Scientist: The target is chorismate mutase from Bacillaceae, and the binder is an 81-residue minibinder.

Target sequence: MKRMPFERPAEHYDERLLSIDEQICTLLKRRKELSDNPGYPHLDVISKWAKVNGLYEDYLRSLFGLLENDEHFRPQVEPVNFQKYIPILKSVEKEKAIYSVNFIRQYENASVVNFNIDWEPDEENRRDRLHRHSFWELEIGEGYDTRITGGSGTDGHLNHNFVVSPPLPEQISGLEFFFKEYKTPFKKKPTDLEIWMRL

Starting binder: MKEKLERLIERFEDIARRHPDQSQFAYALIGFIREAMRELEAAGDDEDAKHEIAFELRQLLLLFALSFDTFRELLDDVFAI

Folding the sequences together gives this model.
């Protein structure tokens, strides 16, 4: 029924590790419970831990990188059973571009928000280059999980789709959408551009 | 390293063609690969700097490939950086 997004053939597992690996999982849970924003250890600390424990420094650096970003491994919600379109037709002009949400697709388990960016192409303009290569996130507020799932476009136009769960309410008036631009994926290195829309 | 990164760019271009609804992701990541290539060239013989440039690129691409199923086919290529 449910397919794992990533699967490797099982070749071997040393069963003597089972108790240790279970303890690793328990420690990961406790670590997550202790801090909502754990950050990343100083490299000097990681270097010391690598030396004391006979581990590779790059291995530990990678491990703590994954631990810092664990929220991005949460299950992606797949919209099922399309119900209707909700017209929105809101736009915001800012810094020589138009940002718009024309409609929302309602599904039984989620909503899909279509976010568009339109501007006059100018290859010498830094903003034009940022639009083509930046990443966007949507924040709606308490109780809503949002995930960007795609984006495409042409010269002077980009669209982005966000899956929102649980589904947005039938009456969306008064909801606020905060679109935030980032130079890199995973909510790292924000730009100074935020687009606020009150529906 | 340059040849590996050029082949990786070709893989992202192929993904963009096969998955147009995520082509913006592919082209943005190609941009990061090209920036890393420029940084590697500018680093010259500074092996520590080159190590850090490659490490940061690999970590970014790895997180992305693990987070989005469309790009998961590139995991082995990303690990080879």
């Amino acid at each position: 029924m449910k397919r794992m997004p990533f699967e490797r053939p099982a070749e071997h597992y040393d069963e003597r590790l089972l108790s240790i690996d279970e303890q690793i999982c328990t420690l990961l849970k406790r670590r997550k419970e202790l801090s909502d924003n754990p950050g990343y250890p100083h490299l000097d600390v990681i270097s010391k831990w690598a030396k004391v424990n006979g581990l590779y420094e790059d291995y530990l650096r990678s491990l703590f990188g994954l631990l810092e970003n664990d929220e991005h491994f949460r299950p992606q919600v797949e919209p099922v059973n399309f119900q209707k379109y909700i017209p929105i037709l809101k736009s915001v002009e800012k810094e020589k571009a138009i940002y718009s949400v024309n409609f929302i697709r309602q599904y039984e388990n989620a909503s899909v928000v279509n976010f568009n960016i339109d501007w006059e192409p100018d290859e010498e303009n830094r903003r034009d280059r940022l639009h083509r290569h930046s990443f966007w996130e949507l924040e709606i507020g308490e109780g809503y999980d949002t995930r960007i799932t795609g984006g495409s476009g042409t010269d002077g136009h980009l669209n982005h789709n966000f899956v929102v769960s649980p589904p947005l309410p039938e009456q969306i008036s008064g909801l606020e959408f905060f679109f935030k631009e980032y130079k890199t994926p995973f909510k790292k290195k924000p730009t100074d551009l935020e687009i606020w829309m009150r529906l | 390293m340059k040849e590996k990164l050029e082949r990786l760019i070709e893989r992202f271009e192929d993904i963009a063609r096969r998955h147009p609804d995520q082509s913006q992701f592919a082209y943005a990541l190609i941009g990061f690969i090209r920036e890393a290539m420029r940084e590697l060239e500018a680093a010259g013989d500074d092996e520590d700097a080159k190590h850090e440039i490659a490490f940061e690129l690999r970590q970014l691409l790895l997180l992305f490939a693990l987070s989005f199923d469309t790009f998961r086919e590139l995991l082995d290529d990303v690990f080879a950086i």

Where does the binder sit?

Colleague: It lies across target strands, helices and loops, mainly using its second and third helices. All structures and binding effects here are computed, not measured.

Scientist: I only have budget for variants that improve binding. Does F to Q at position 55 qualify?

Colleague: It doesn't; predicted binding goes down. In binder helix 3, F55 rests against the target's D58 and R61, while glutamine keeps only D58. The binder's Q59 also trades its hydrogen bond with target S62 for one with R61's backbone. The broad ring probably covers this helical surface better.

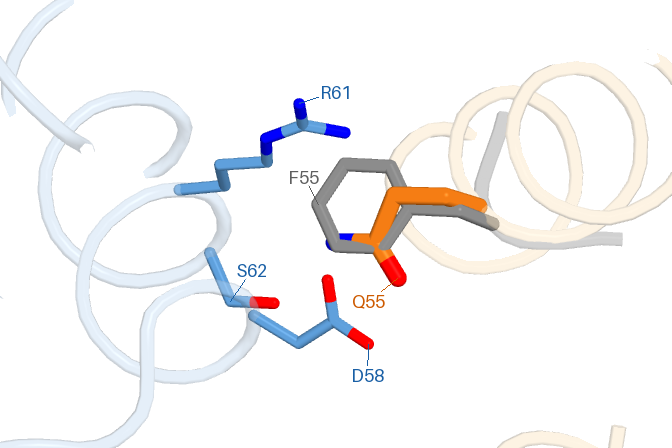
F to Q at position 55, with the old side chain gray, the new one orange, and target D58, R61 and S62 blue. The close-ups each come from a single predicted structure, whose polar contacts are dashed; the text goes by what most predictions agree on, which may be fewer bonds.

Scientist: What happens to binding if we go with A to G at position 28?

Colleague: Nothing really; the prediction is roughly unchanged. In helix 2, alanine's methyl meets target H133 and F135, which glycine only grazes. New hydrogen bonds from binder Q24 to the target backbone may compensate.

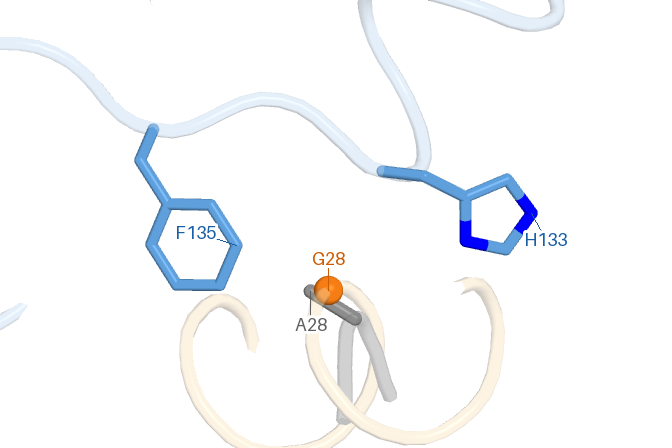
A to G at position 28, beside target H133 and F135.

Scientist: Rate S to T at position 67: helps, hurts, or neutral?

Colleague: It helps, in the model. This helix 3 residue shifts from target F186 to H72 and F73, and threonine's extra methyl plausibly suits those rings. The mutation enters the parent sequence, the running best on which each round builds.

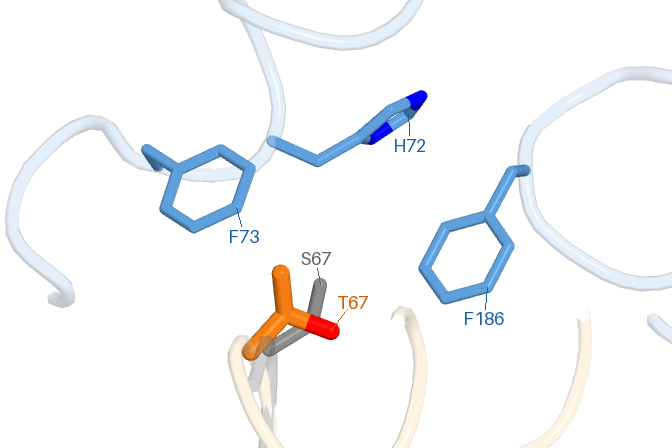
S to T at position 67, with target H72, F73 and F186.

Scientist: Is A to T at position 28 worth pursuing for binding?

Colleague: No, it is predicted to bind worse. Threonine adds target S134 to alanine's contacts with H133 and F135, but binder Q24 loses its hydrogen bond to the S134 backbone. A branched side chain may crowd this spot.

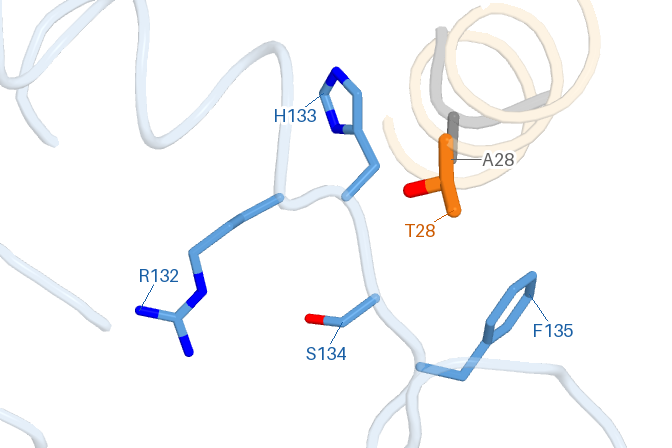
A to T at position 28, near target H133, S134 and F135.

Scientist: Is binding diminished with R to M at position 72?

Colleague: Yes, predicted binding is greatly diminished. Neither side chain holds a steady target contact from this helix 4 position. Elsewhere, binder F32 loses target P185, and binder F64 loses target F135, but the contacts don't explain so large a drop.

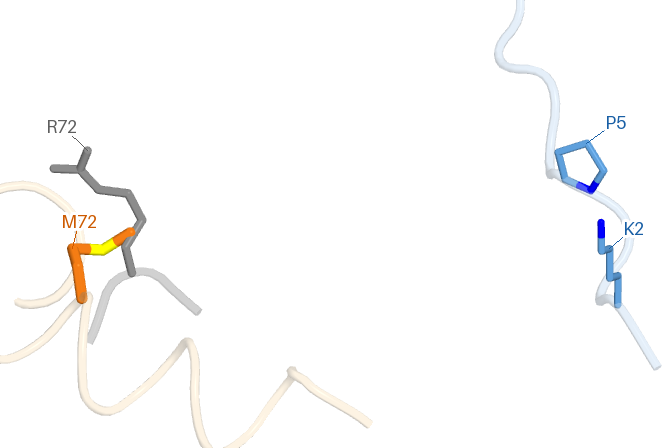
R to M at position 72, with target K2 and P5.

Scientist: Does Q to V at position 24, together with A to G at position 28, qualify for my budget?

Colleague: It doesn't; computed binding is flat. In helix 2, valine gives up glutamine's hydrogen bond to the target's S134 backbone, but keeps the backbone pairing with G151 and contact with H160. Glycine again only brushes target H133 and F135, while binder L29 reaches F135.

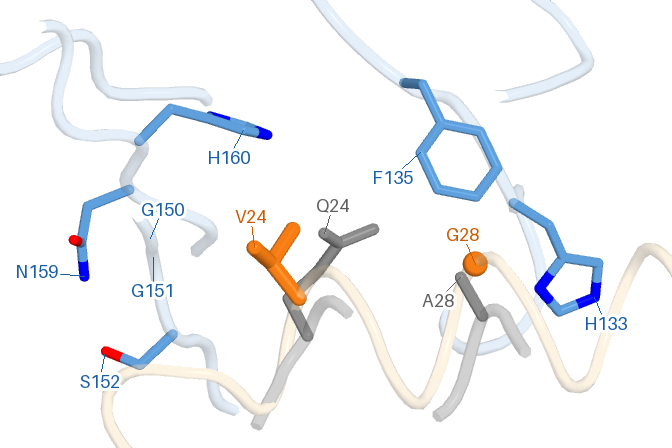
Q to V at position 24 and A to G at position 28, with target H133, F135, G151 and H160.

Scientist: What happens if we pair Q to V at position 24 with F to H at position 68?

Colleague: Predicted binding improves. V24 again loses the bond to target S134 and keeps the G151 pairing, now lying against G150 and G151. Glycines leave a strand's surface exposed, which may suit a compact nonpolar group. In a binder loop, H68 touches target F186 as phenylalanine does. Neither mutation is tested alone, so neither gets sole credit. Both join the parent sequence.

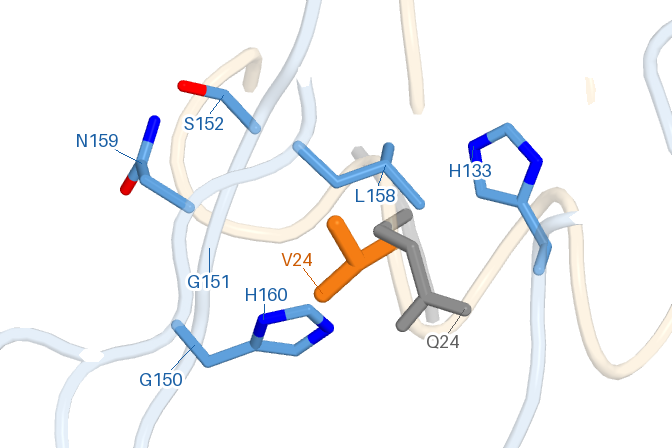
Q to V at position 24, beside target G150, G151, S152 and H160.

Scientist: How would you rate F to T at position 25?

Colleague: It hurts predicted binding. From helix 2, F25 spreads over the target strand at I148, T149 and G150. Threonine merely skims target F135, which binder L29 no longer contacts. Threonine seems too short to cover the strand.

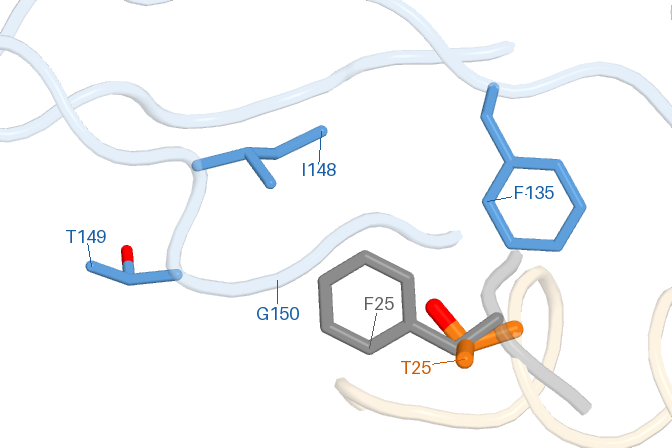
F to T at position 25, with target F135, I148, T149 and G150.

Scientist: Is F to V at position 32 worth pursuing?

Colleague: Yes, it is expected to bind better. Either side chain touches target T184 from helix 2, so the contacts don't explain the gain, though a smaller group might fit more easily beside that loop. V32 goes into the parent sequence.

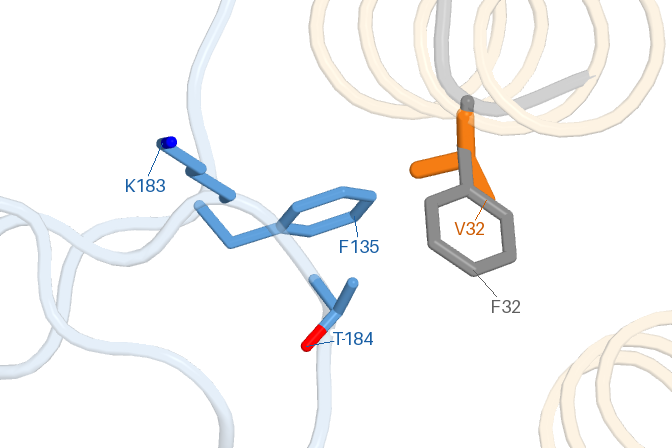
F to V at position 32, near target F135, K183 and T184.

Scientist: Is binding diminished with L to K at position 29 plus E to A at position 52?

Colleague: Yes, the prediction is far worse, and the binder can't be placed with confidence. In the parent sequence, L29 in helix 2 nestles against target F135 and P185, and E52 in helix 3 forms a salt bridge with target R61. Putting charge on a nonpolar patch or removing the bridge could each be costly; this round can't separate them.

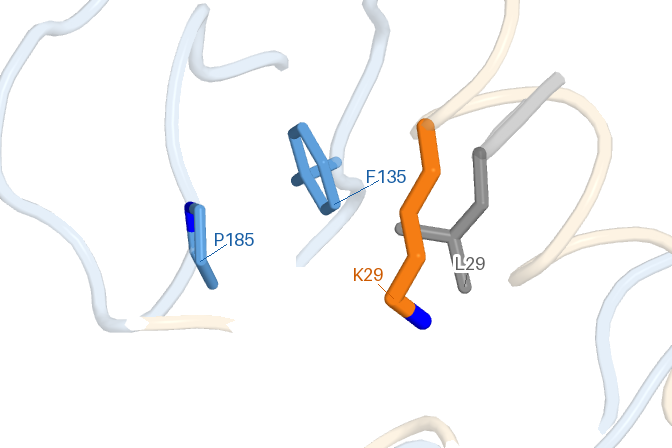
L to K at position 29, with target F135 and P185.

Scientist: Does R to E at position 34 earn a place in the budget?

Colleague: It doesn't; modelled binding is flat. Arginine, in helix 2, hardly reaches target L130, and glutamate makes no lasting contact. The position is probably too peripheral for charge reversal to matter.

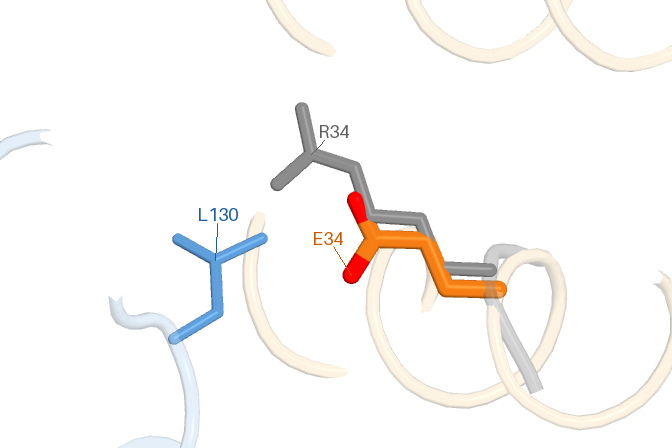
R to E at position 34, with target L130.

Scientist: What happens with A to I at position 28 and Q to N at position 59?

Colleague: Predicted binding gets weaker. Isoleucine touches target H133, S134 and F135, as alanine now does, but binder V32 loses target T184. In helix 3, the shorter N59 keeps the hydrogen bond to target S62 without glutamine's packing. Crowding at position 28 would fit the threonine result, but either mutation could be responsible.

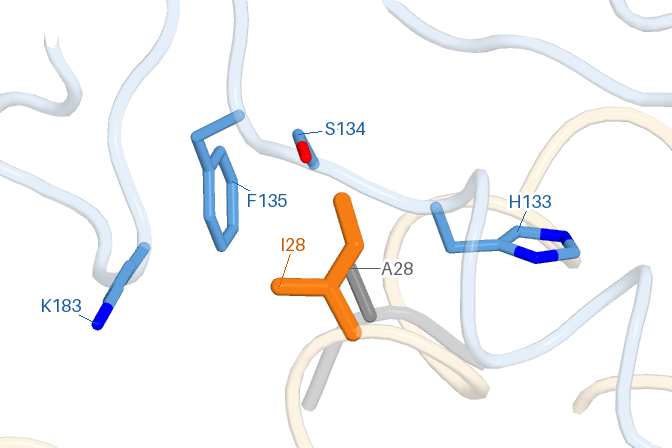
A to I at position 28, near target H133, S134, F135 and K183.

Scientist: Rate R to W at position 72: helps, hurts, or neutral?

Colleague: Neutral, by prediction. Arginine now sits near the target's R3, another positive charge. Tryptophan removes that pairing and leans on target M4 and P5, while binder D69 loses contact with R3. Methionine also removes the charge yet fares far worse in its round, so charge alone can't explain this position.

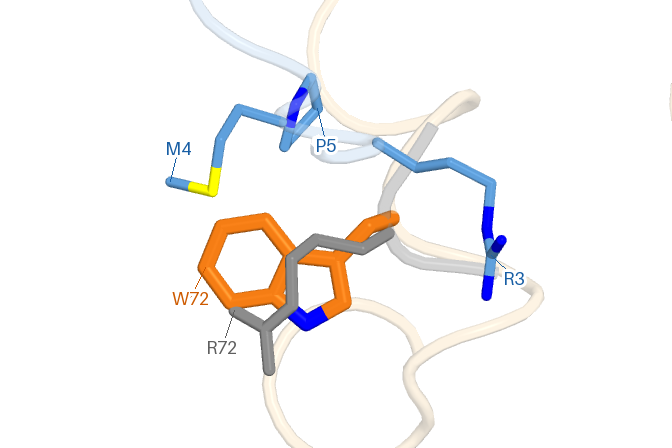
R to W at position 72, beside target R3, M4 and P5.

Scientist: Is L to V at position 66 worth pursuing?

Colleague: Not for binding; the prediction is about the same. Both residues contact target F73 from helix 3, though the backbone hydrogen bond to target R3 disappears with valine. Either nonpolar side chain seems adequate against that ring.

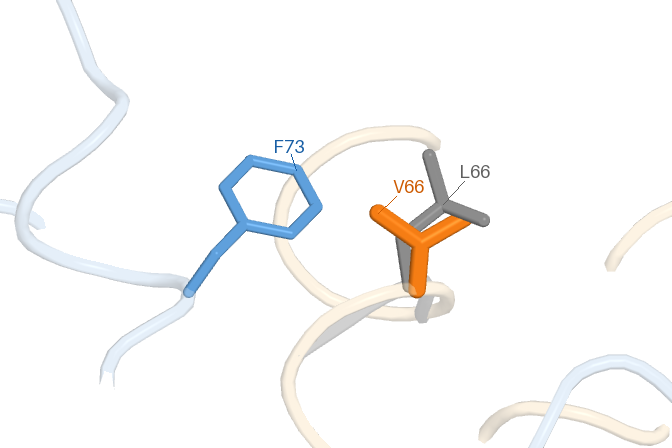
L to V at position 66, with target F73.

Scientist: Is binding diminished with L to F at position 63?

Colleague: No, computed binding is roughly level. In helix 3, leucine meets target N69, F73 and F186. Phenylalanine keeps F186 and swaps the others for target G65 and L66, apparently an even trade.

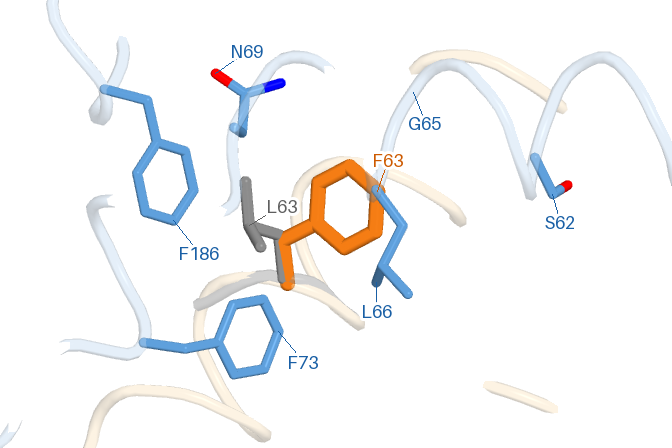
L to F at position 63, among target G65, L66, N69, F73 and F186.

Scientist: Which design ranks best overall?

Colleague: The one carrying Q to V at position 24, F to V at position 32, S to T at position 67 and F to H at position 68. Its predicted binding is far better than the starting binder's, and its interface is modelled with confidence.

Final binder: MKEKLERLIERFEDIARRHPDQSVFAYALIGVIREAMRELEAAGDDEDAKHEIAFELRQLLLLFALTHDTFRELLDDVFAI

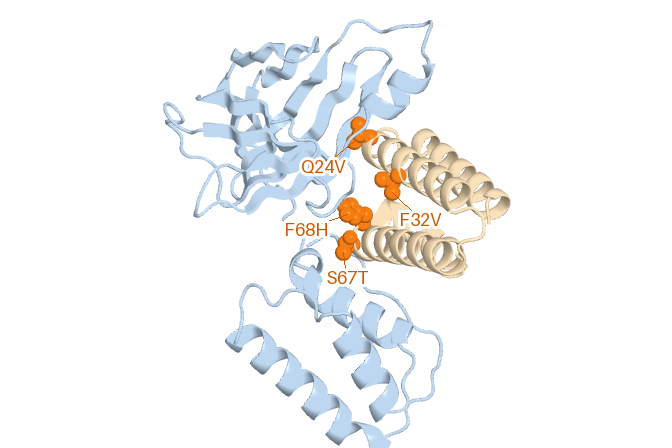
The whole final complex, with the target pale blue, the binder pale orange and side chains that differ from the start as orange spheres.

Scientist: So what does this target want from a binder?

Colleague: Around helix 2, the predictions favor backbone pairing from binder D21, S23 and V24 to target G151, with a large ring at position 25 covering that strand. They favor a small residue at 28, and nonpolar L29 and compact V32 against the target's F135, T184 and P185 patch.

Along helix 3, the preferred design has aromatic F55 over target D58 and R61, acidic E52 paired with R61, and Q59 bonded to target S62. Binder L63, L66, T67 and H68 cover the target's H72, F73 and F186 rings, with some latitude in nonpolar size at 63 and 66.

The predictions argue against smaller polar replacements for the binder's rings at 25 and 55, branching at 28, methionine at 72, and lysine at 29 combined with alanine at 52.